# Pairing a minibinder with an exposed strand

An exposed β-strand poses a double chemical problem. Its backbone offers hydrogen bonds that water already satisfies, and its side chains mix greasy surfaces with charges that are costly to bury. Here a 77-residue minibinder meets such a strand, with neighboring loops and a helix, on an NAD(P)-binding protein from Pseudonocardiaceae. All structures and binding effects are computed, and none has been tested by experiment.

Target sequence: MSGKNALILAGTGMLDKVVQTLIVEGWQVVLPSRRYNPIAFRGTENGSGTAARRALRPKGHLPTVGRDAPGYATWVEAQWERPHELARAAEKALARPADLLVAWVHDSDRRSVIGAVESLLDPSAPVVEVAGGRGSGPTDDPAEPALPGHPTQQVLLGTVSERDSGRALAQAEIVEGVLTAVRRALDGRPSSLHQLGQRRPLP

Starting binder: MSLEEKLKNFMRKEEKSDKEIKDYVMEFIKKYGAYYRLYLRTIGGIPHIGVLLNNKLVLFYEYDEKKKVYKRIPVKR

Here is the predicted structure of the unmutated complex.
């Protein structure tokens, strides 16, 4: 529990299996987003998301819920267009500086949002950035890390699976790749670029 | 000699373990600064490791499952 605080900036359900994995491993996860995300209540002790929980009825559940659930997630209402307010709201939900940042933020908001939450991170905290694949155009060249003072694992999403030629990159592949980047980050490994799938289909 | 050439010379051996690649790159980054990153990719289920210098791929290795080592392969750039 102690030293397992994560901040995850992702506005969709595509990374909810990543959140679930961290919760099962004893992480406390803060999830700032515009909309309530049902994953935030799986196996959670919810101090800051009580009103949002009441408004939503989860249809799915994690079999690991119970009195001895090892981790939890807290949803925090926030808007990417207001990065300082997002950071303030996230700070209230974090019990201590985050030991990990995972961010899947559109290029237009990336620097402002990630920059605004830097002060919420432990000075040595690694960063996992995910780019591409979510309504943004293909990325021709990888961007440099948004927080150069933090070790960063970047996950660059293509459109075509390299595991199964000719098929679109599946959510399961994205989750597996992001979790691999998270493990490398937490192991203190050097900053790396993870290419998941191809930018274009092979011939 | 450019940093790209120094890296290529340092990594000249054709076959390397995953650990050797990572250890060489870390030592090189410490010596010459933080402008190098690992490039990690799996193609057809086969792990690949590369080295980026200023976002340009300068070394590329493909895992050989039979030998359990990474073998250097051409960079197409």
């Amino acid at each position: 529990m102690s030293g397992k605080n994560a901040l995850i900036l992702a506005g969709t359900g595509m990374l909810d299996k990543v959140v679930q994995t961290l919760i099962v491993e004893g992480w406390q996860v803060v999830l700032p987003s515009r909309r309530y995300n049902p994953i935030a209540f799986r196996g959670t002790e919810n101090g800051s998301g009580t009103a949002a929980r009441r408004a939503l009825r989860p249809k799915g559940h994690l079999p690991t819920v119970g009195r001895d659930a090892p981790g939890y997630a807290t949803w925090v209402e926030a808007q990417w267009e207001r990065p300082h307010e997002l950071a303030r709201a996230a700070e209230k939900a974090l019990a201590r500086p985050a030991d990990l940042l995972v961010a899947w933020v559109h290029d237009s908001d990336r620097r402002s949002v990630i920059g605004a939450v830097e002060s919420l991170l432990d000075p040595s905290a690694p960063v996992v950035e995910v780019a591409g694949g979510r309504g943004s155009g293909p990325t021709d060249d990888p961007a440099e890390p948004a927080l150069p003072g933090h070790p960063t694992q970047q996950v660059l999403l293509g459109t075509v699976s390299e595991r199964d030629s000719g098929r679109a990159l599946a959510q399961a592949e994205i989750v597996e790749g992001v979790l691999t980047a998270v493990r490398r980050a937490l192991d203190g490994r050097p900053s790396s670029l993870h290419q998941l799938g191809q930018r274009r289909p092979l011939p | 000699m450019s940093l790209e050439e120094k890296l290529k010379n340092f990594m000249r051996k054709e076959e390397k373990s995953d650990k050797e690649i990572k250890d060489y790159v870390m030592e090189f980054i410490k010596k010459y600064g933080a402008y190098y990153r690992l490039y990690l990719r799996t193609i057809g289920g086969i792990p690949h490791i590369g080295v980026l210098l200023n976002n340009k791929l300068v070394l590329f290795y493909e895992y050989d499952e039979k030998k359990k080592v990474y073998k250097r392969i051409p960079v197409k750039r």

The binder's first strand pairs, backbone to backbone, with target Leu193 and Gln195. Each variant makes substitutions in the template, the best binder so far, which is initially the starting sequence.

## The paired strand and its flanks

Binder Arg41 forms a salt bridge with target Glu162 and rests against target Gln195, while binder Ile43 only grazes that glutamate. Is the R41H/I43K variant a stronger binder?

Result: Yes, it is predicted to be much stronger, and it becomes the template. His41 hydrogen-bonds to target Glu162, as does the backbone of binder Gly44, and Lys43 reaches target Gln198. This end of the strand may now fit its polar surroundings better, though neither substitution can be credited alone.

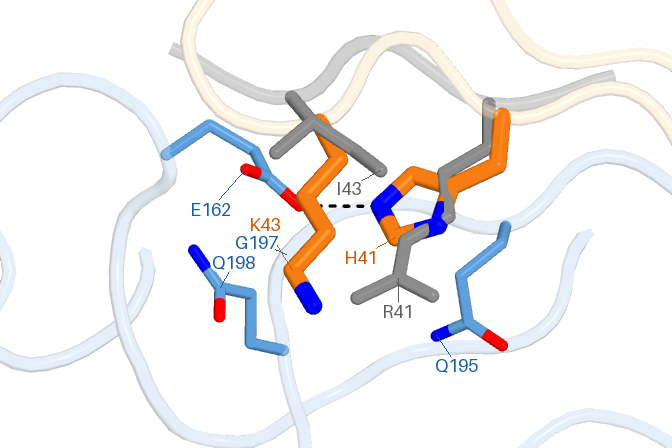
R41H and I43K, with old side chains in gray, new ones in orange, and target Glu162, Gln195 and Gln198 in blue. Only one of the repeated predictions is pictured each time, with dashes for its possible hydrogen bonds; a bond that most other predictions lack is treated as absent in the text.

Binder Tyr36 brushes target Pro190, and binder His41 touches target Glu162 and Gln195. Does Y36V/H41V leave binding unchanged?

Result: No, predicted binding goes down. Val41 still touches target Gln195 but has no side-chain donor for Glu162, and Val36 makes no lasting contact. Binder Tyr39 also loses contacts, so several losses may contribute.

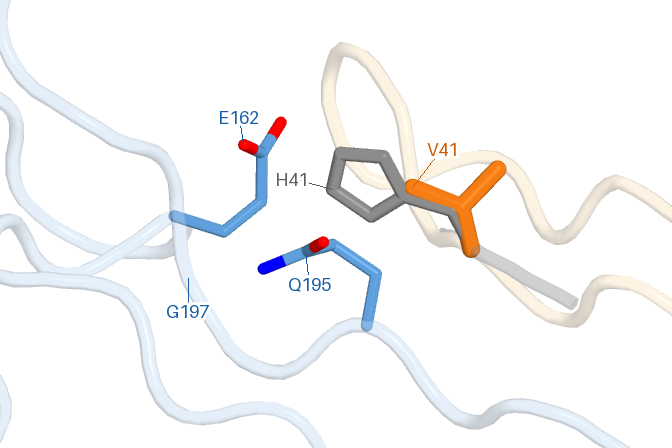
H41V beside target Glu162, Gln195 and Gly197.

Binder Leu40 pairs with the target strand and leans on target Arg184, while binder Lys43 meets target Gln198. If L40V/K43N were made, would binding to the target suffer?

Result: Yes, it is expected to suffer badly, and no reliable bound arrangement emerges. Both replacements are shorter and may fall short of their partners.

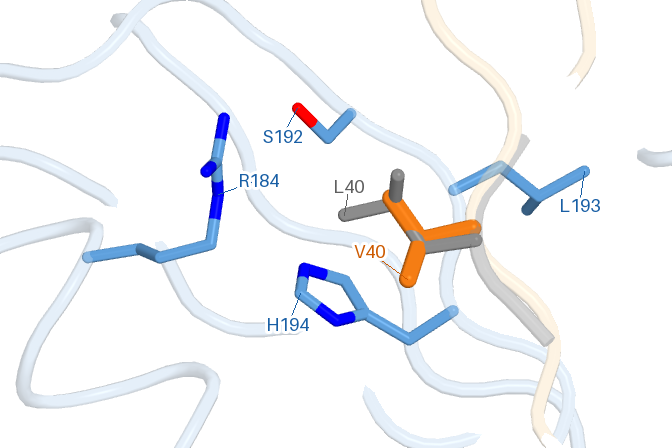
L40V among target Arg184, Ser192, Leu193 and His194.

Lys22, on the binder's second helix, sits near the like charges of target Arg184 and Arg189. Binder Lys43 touches target Gln198. Is the K22R/K43M variant a stronger binder?

Result: No, it is modeled as far weaker, with an uncertain placement. Arginine retains the likely repulsion and methionine removes a charged tip, but their effects cannot be separated.

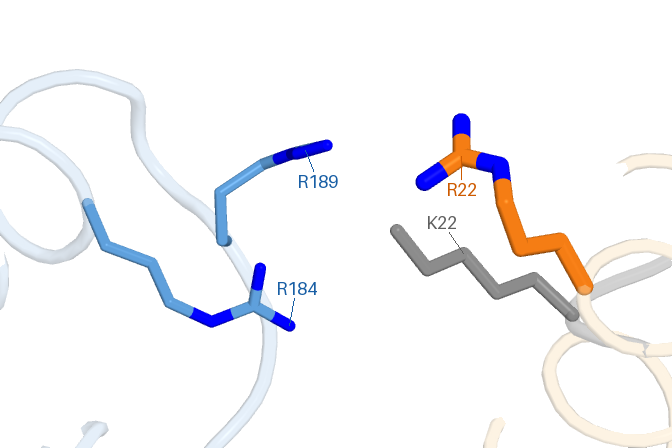
K22R overlaid on the template's pose, near target Arg184 and Arg189.

Binder Tyr39 lies against target Pro138, Leu193 and Gln195, hydrogen-bonding to the last. Leu57, on the binder's third strand, skims target Thr139. Does Y39K/L57R leave binding unchanged?

Result: No, computed binding drops sharply, and the complex is poorly defined. Trading an aromatic ring for a charge beside leucine and proline plausibly spoils nonpolar packing.

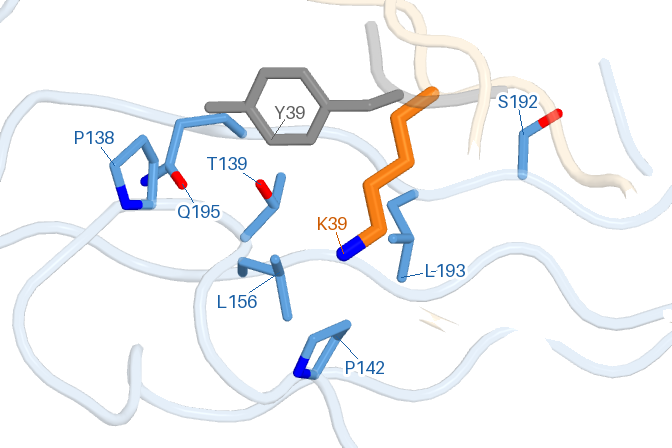
Y39K overlaid on the template's pose, facing target Pro138, Leu193 and Gln195.

Binder Tyr35, in a loop, lightly touches target Glu144 and Pro145. Binder Arg37 hydrogen-bonds to target Gln154 and the Ala143 backbone, and lies along target Ser191 and Leu193. If Y35H/R37Y were made, would binding suffer?

Result: Yes, severely, according to the prediction, which finds no convincing way to seat the binder. Tyrosine probably cannot reproduce the charge and hydrogen bonding of arginine beside this acidic loop.

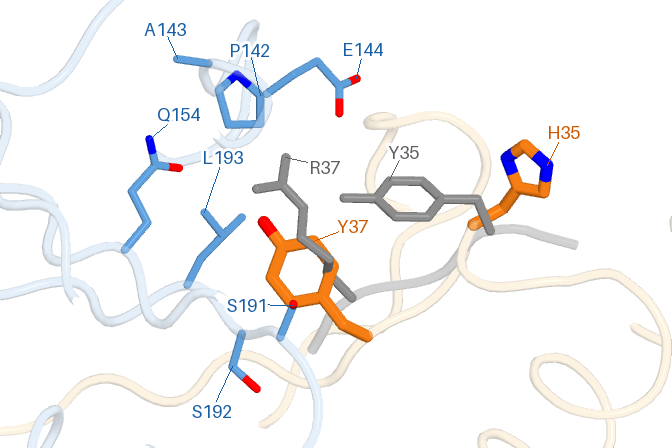
R37Y and Y35H overlaid on the template's pose, near target Ala143, Glu144 and Gln154.

Binder His41 hydrogen-bonds to target Glu162, whereas binder Leu57 hardly reaches target Thr139. Is the H41A/L57H variant a stronger binder?

Result: No, it is predicted to be much weaker. Ala41 retains contact with target Gln195, and His57 finds no steady partner. Target Glu162 loses its hydrogen bonds to both binder position 41 and the binder's Gly44 backbone, apparently with little compensation.

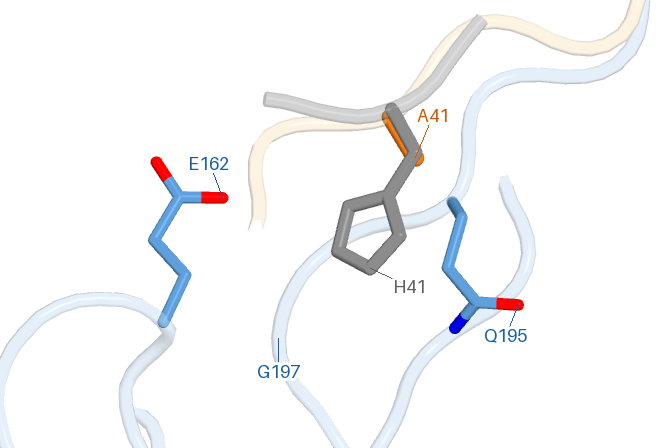
H41A beside target Glu162, Gln195 and Gly197.

Binder Leu38 pairs through its backbone with target Leu193, and binder Tyr39 hydrogen-bonds to target Gln195. Does L38K/Y39F leave binding unchanged?

Result: No, modeled binding falls steeply, leaving no trustworthy contacts to inspect. Lysine brings a positive charge toward target Arg184, and phenylalanine lacks the tyrosine hydroxyl. Either could be responsible.

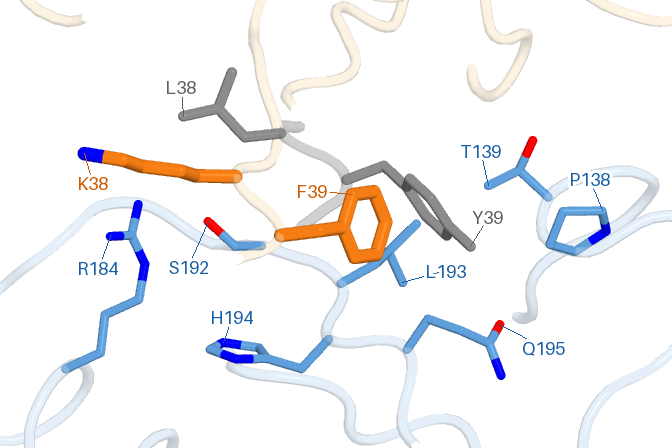
Y39F and L38K overlaid on the template's pose, with target Arg184, Leu193 and Gln195.

Binder Arg37 links to target Ala143 and Gln154, and binder Lys43 rests on target Gln198. If R37P/K43H were made, would binding suffer?

Result: Yes, a heavy loss is predicted, and the binder's position is unresolved. Proline removes the arginine's hydrogen-bond donors and suits strands poorly, so it may disturb the adjacent backbone pairing.

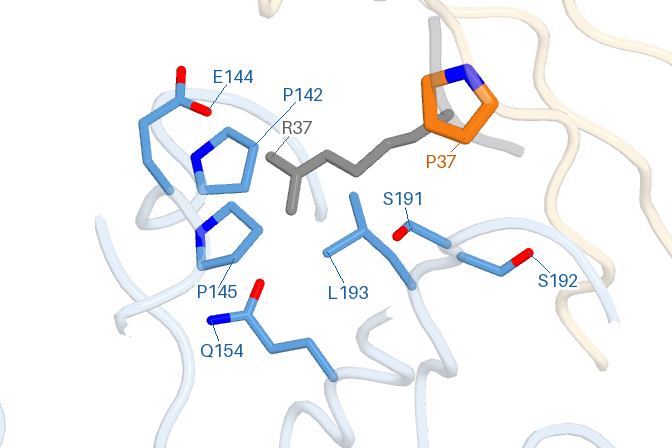
R37P overlaid on the template's pose, near target Glu144, Gln154 and Ser191.

## The rim and the nonpolar center

Lys6, on the binder's first helix, has no persistent target contact, and binder Tyr35 just reaches target Glu144 and Pro145. Is the K6E/Y35E variant a stronger binder?

Result: No, it is computed to be far weaker. Neither glutamate engages the target steadily, and binder Tyr39 loses its hydrogen bond to target Gln195. Repulsion between Glu35 and target Glu144 is possible, but the contacts do not explain so large a drop.

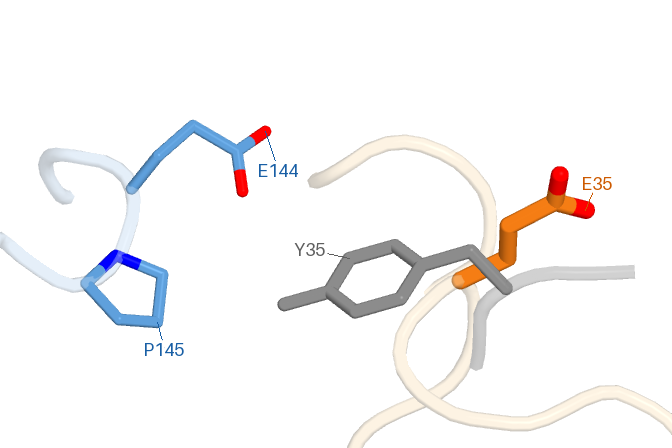
Y35E next to target Glu144 and Pro145.

Binder Leu38 and Leu40 supply the backbone pairing with target Leu193 and Gln195, and Leu40 also presses against target Arg184. Does L38I/L40F leave binding unchanged?

Result: No, predicted binding goes down greatly, without a dependable docking geometry. Branching near the backbone at position 38, or a bulky ring at 40, may keep the strands from closing together.

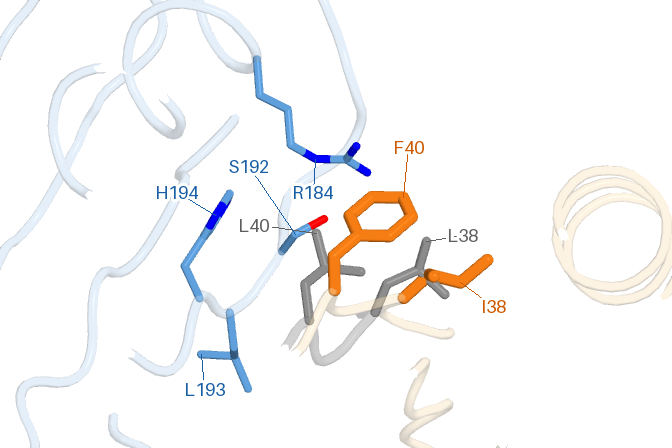
L40F and L38I overlaid on the template's pose, among target Arg184, Ser192, Leu193 and His194.

Binder Lys43 contacts target Gln198, while binder Leu57 sits at the fringe near target Thr139. If K43H/L57H were made, would binding suffer?

Result: Yes, it is expected to suffer greatly, and no clear binding mode appears. Every variant replacing Lys43 has fared poorly, which suggests that the lysine matters, although each carries a second substitution.

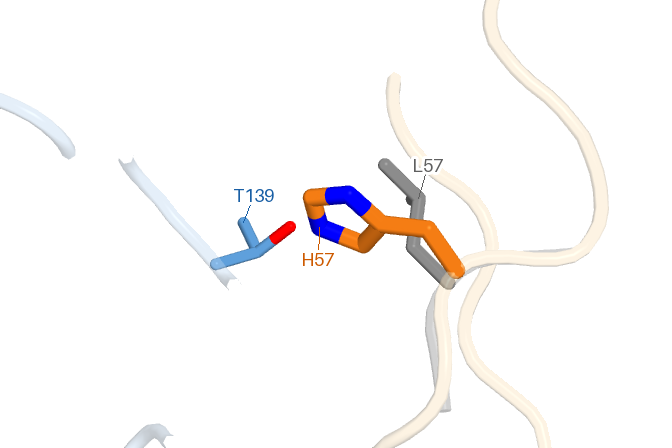
L57H overlaid on the template's pose, beside target Thr139.

Binder Tyr36 and Leu57 make only glancing contact with target Pro190 and Thr139, respectively. Is the Y36G/L57I variant a stronger binder?

Result: No, it is modeled as weaker. Neither new residue holds a target contact, and binder Arg37 and Tyr39 lose hydrogen bonds to target Ala143 and Gln195. A flexible glycine may loosen the strand that presents them.

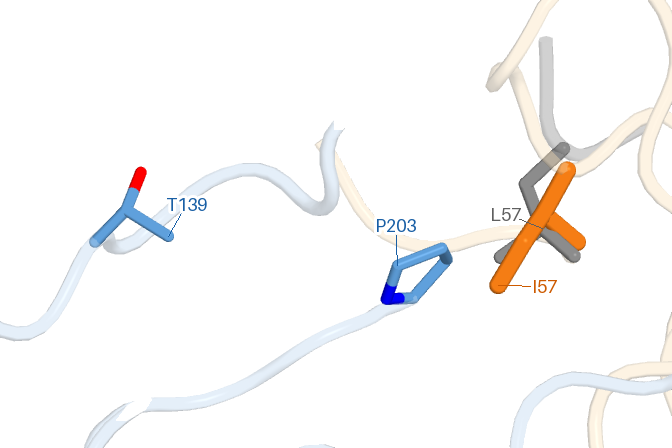
L57I near target Thr139 and Pro203.

Binder Leu40 lies against target Arg184, and Leu52, on the binder's second strand, covers target Pro142 and Leu193. Does L40N/L52E leave binding unchanged?

Result: No, computed binding is far lower, and the partners adopt no credible arrangement. Both substitutions put polar groups where leucines packed, and stripping water from glutamate against a nonpolar patch is likely to be especially costly.

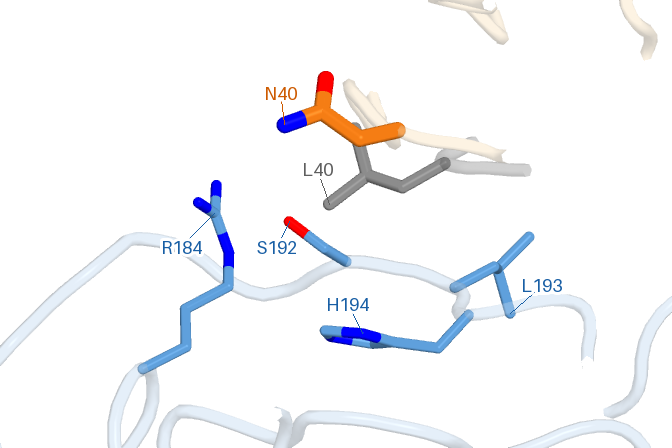
L40N overlaid on the template's pose, with target Arg184, Ser192, Leu193 and His194.

## The target's arginines and the neighboring strand

Binder Lys22 still lies near target Arg184 and Arg189, and binder His41 still hydrogen-bonds to target Glu162. If K22S/H41V were made, would binding suffer?

Result: No, predicted binding would actually improve, and this variant becomes the template. Ser22 hydrogen-bonds to both arginines and touches target Pro190, while binder Asp18 gains salt bridges to the same pair. Val41 keeps only target Gln195. Because H41V also appears in a variant predicted to be weaker, relief of repulsion at position 22 is the likelier explanation, though K22S is never tested alone.

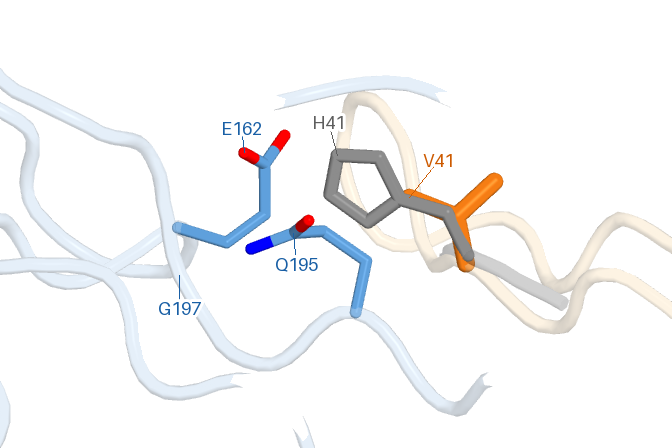
H41V with target Glu162, Gln195 and Gly197.

In this template, binder Leu38 touches target Pro190 and Ser192 and pairs with the backbone of target Ser191 and Leu193. Binder Val41 rests on target Gln195. Is the L38Y/V41F variant a stronger binder?

Result: Yes, it is predicted to be stronger, and both substitutions are kept. Tyr38 lies against target Ser192 and preserves the Leu193 pairing, while Phe41 meets target Gln195. Binder Arg37 gains a salt bridge to target Asp141, though binder Ser22 loses its bond to target Arg184. The rings may cover the strand more fully, but neither gains a new partner, so the cause is uncertain.

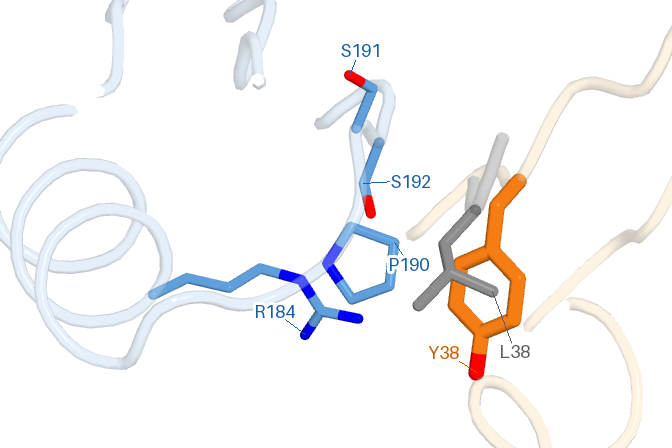
L38Y among target Arg184, Pro190, Ser191 and Ser192.

## The whole interface

The best design overall carries K22S, L38Y, R41F and I43K, and is predicted to bind far better than the start.

Final binder: MSLEEKLKNFMRKEEKSDKEISDYVMEFIKKYGAYYRYYLFTKGGIPHIGVLLNNKLVLFYEYDEKKKVYKRIPVKR

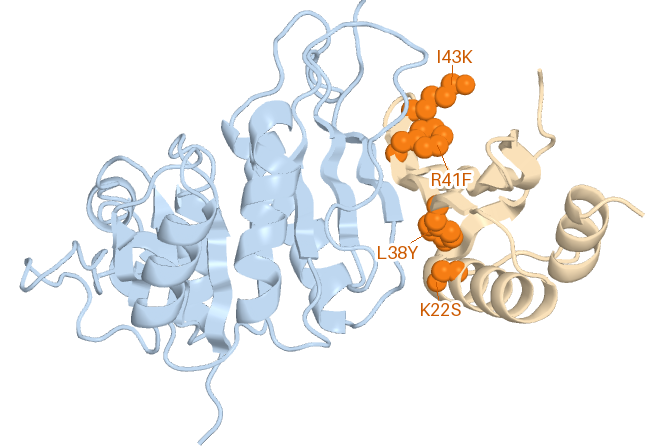
The final complex, with the target in pale blue, the binder in pale orange, and side chains that differ from the start as orange spheres.

The predictions favor a binder strand whose positions 38 and 40 pair with the backbone of target Leu193 and Gln195. Along it they favor Arg37 toward the target's acidic Asp141 and Glu144, leucine at 40, aromatic rings at 38, 39 and 41, and lysine at 43, although that lysine has no steady contact in the final model. A hydrogen bond from position 41 to target Glu162 appears dispensable when other contacts compensate. On the binder's helix, acidic Asp18 and a small, neutral, polar residue at 22 suit target Arg184 and Arg189.

Since every substitution comes paired with another, these preferences remain inferences. The predictions argue against a positive charge at binder position 22, a negative charge at 35, glycine or proline in the pairing strand, and charged or small polar replacements for the packing residues at 39, 40 and 52.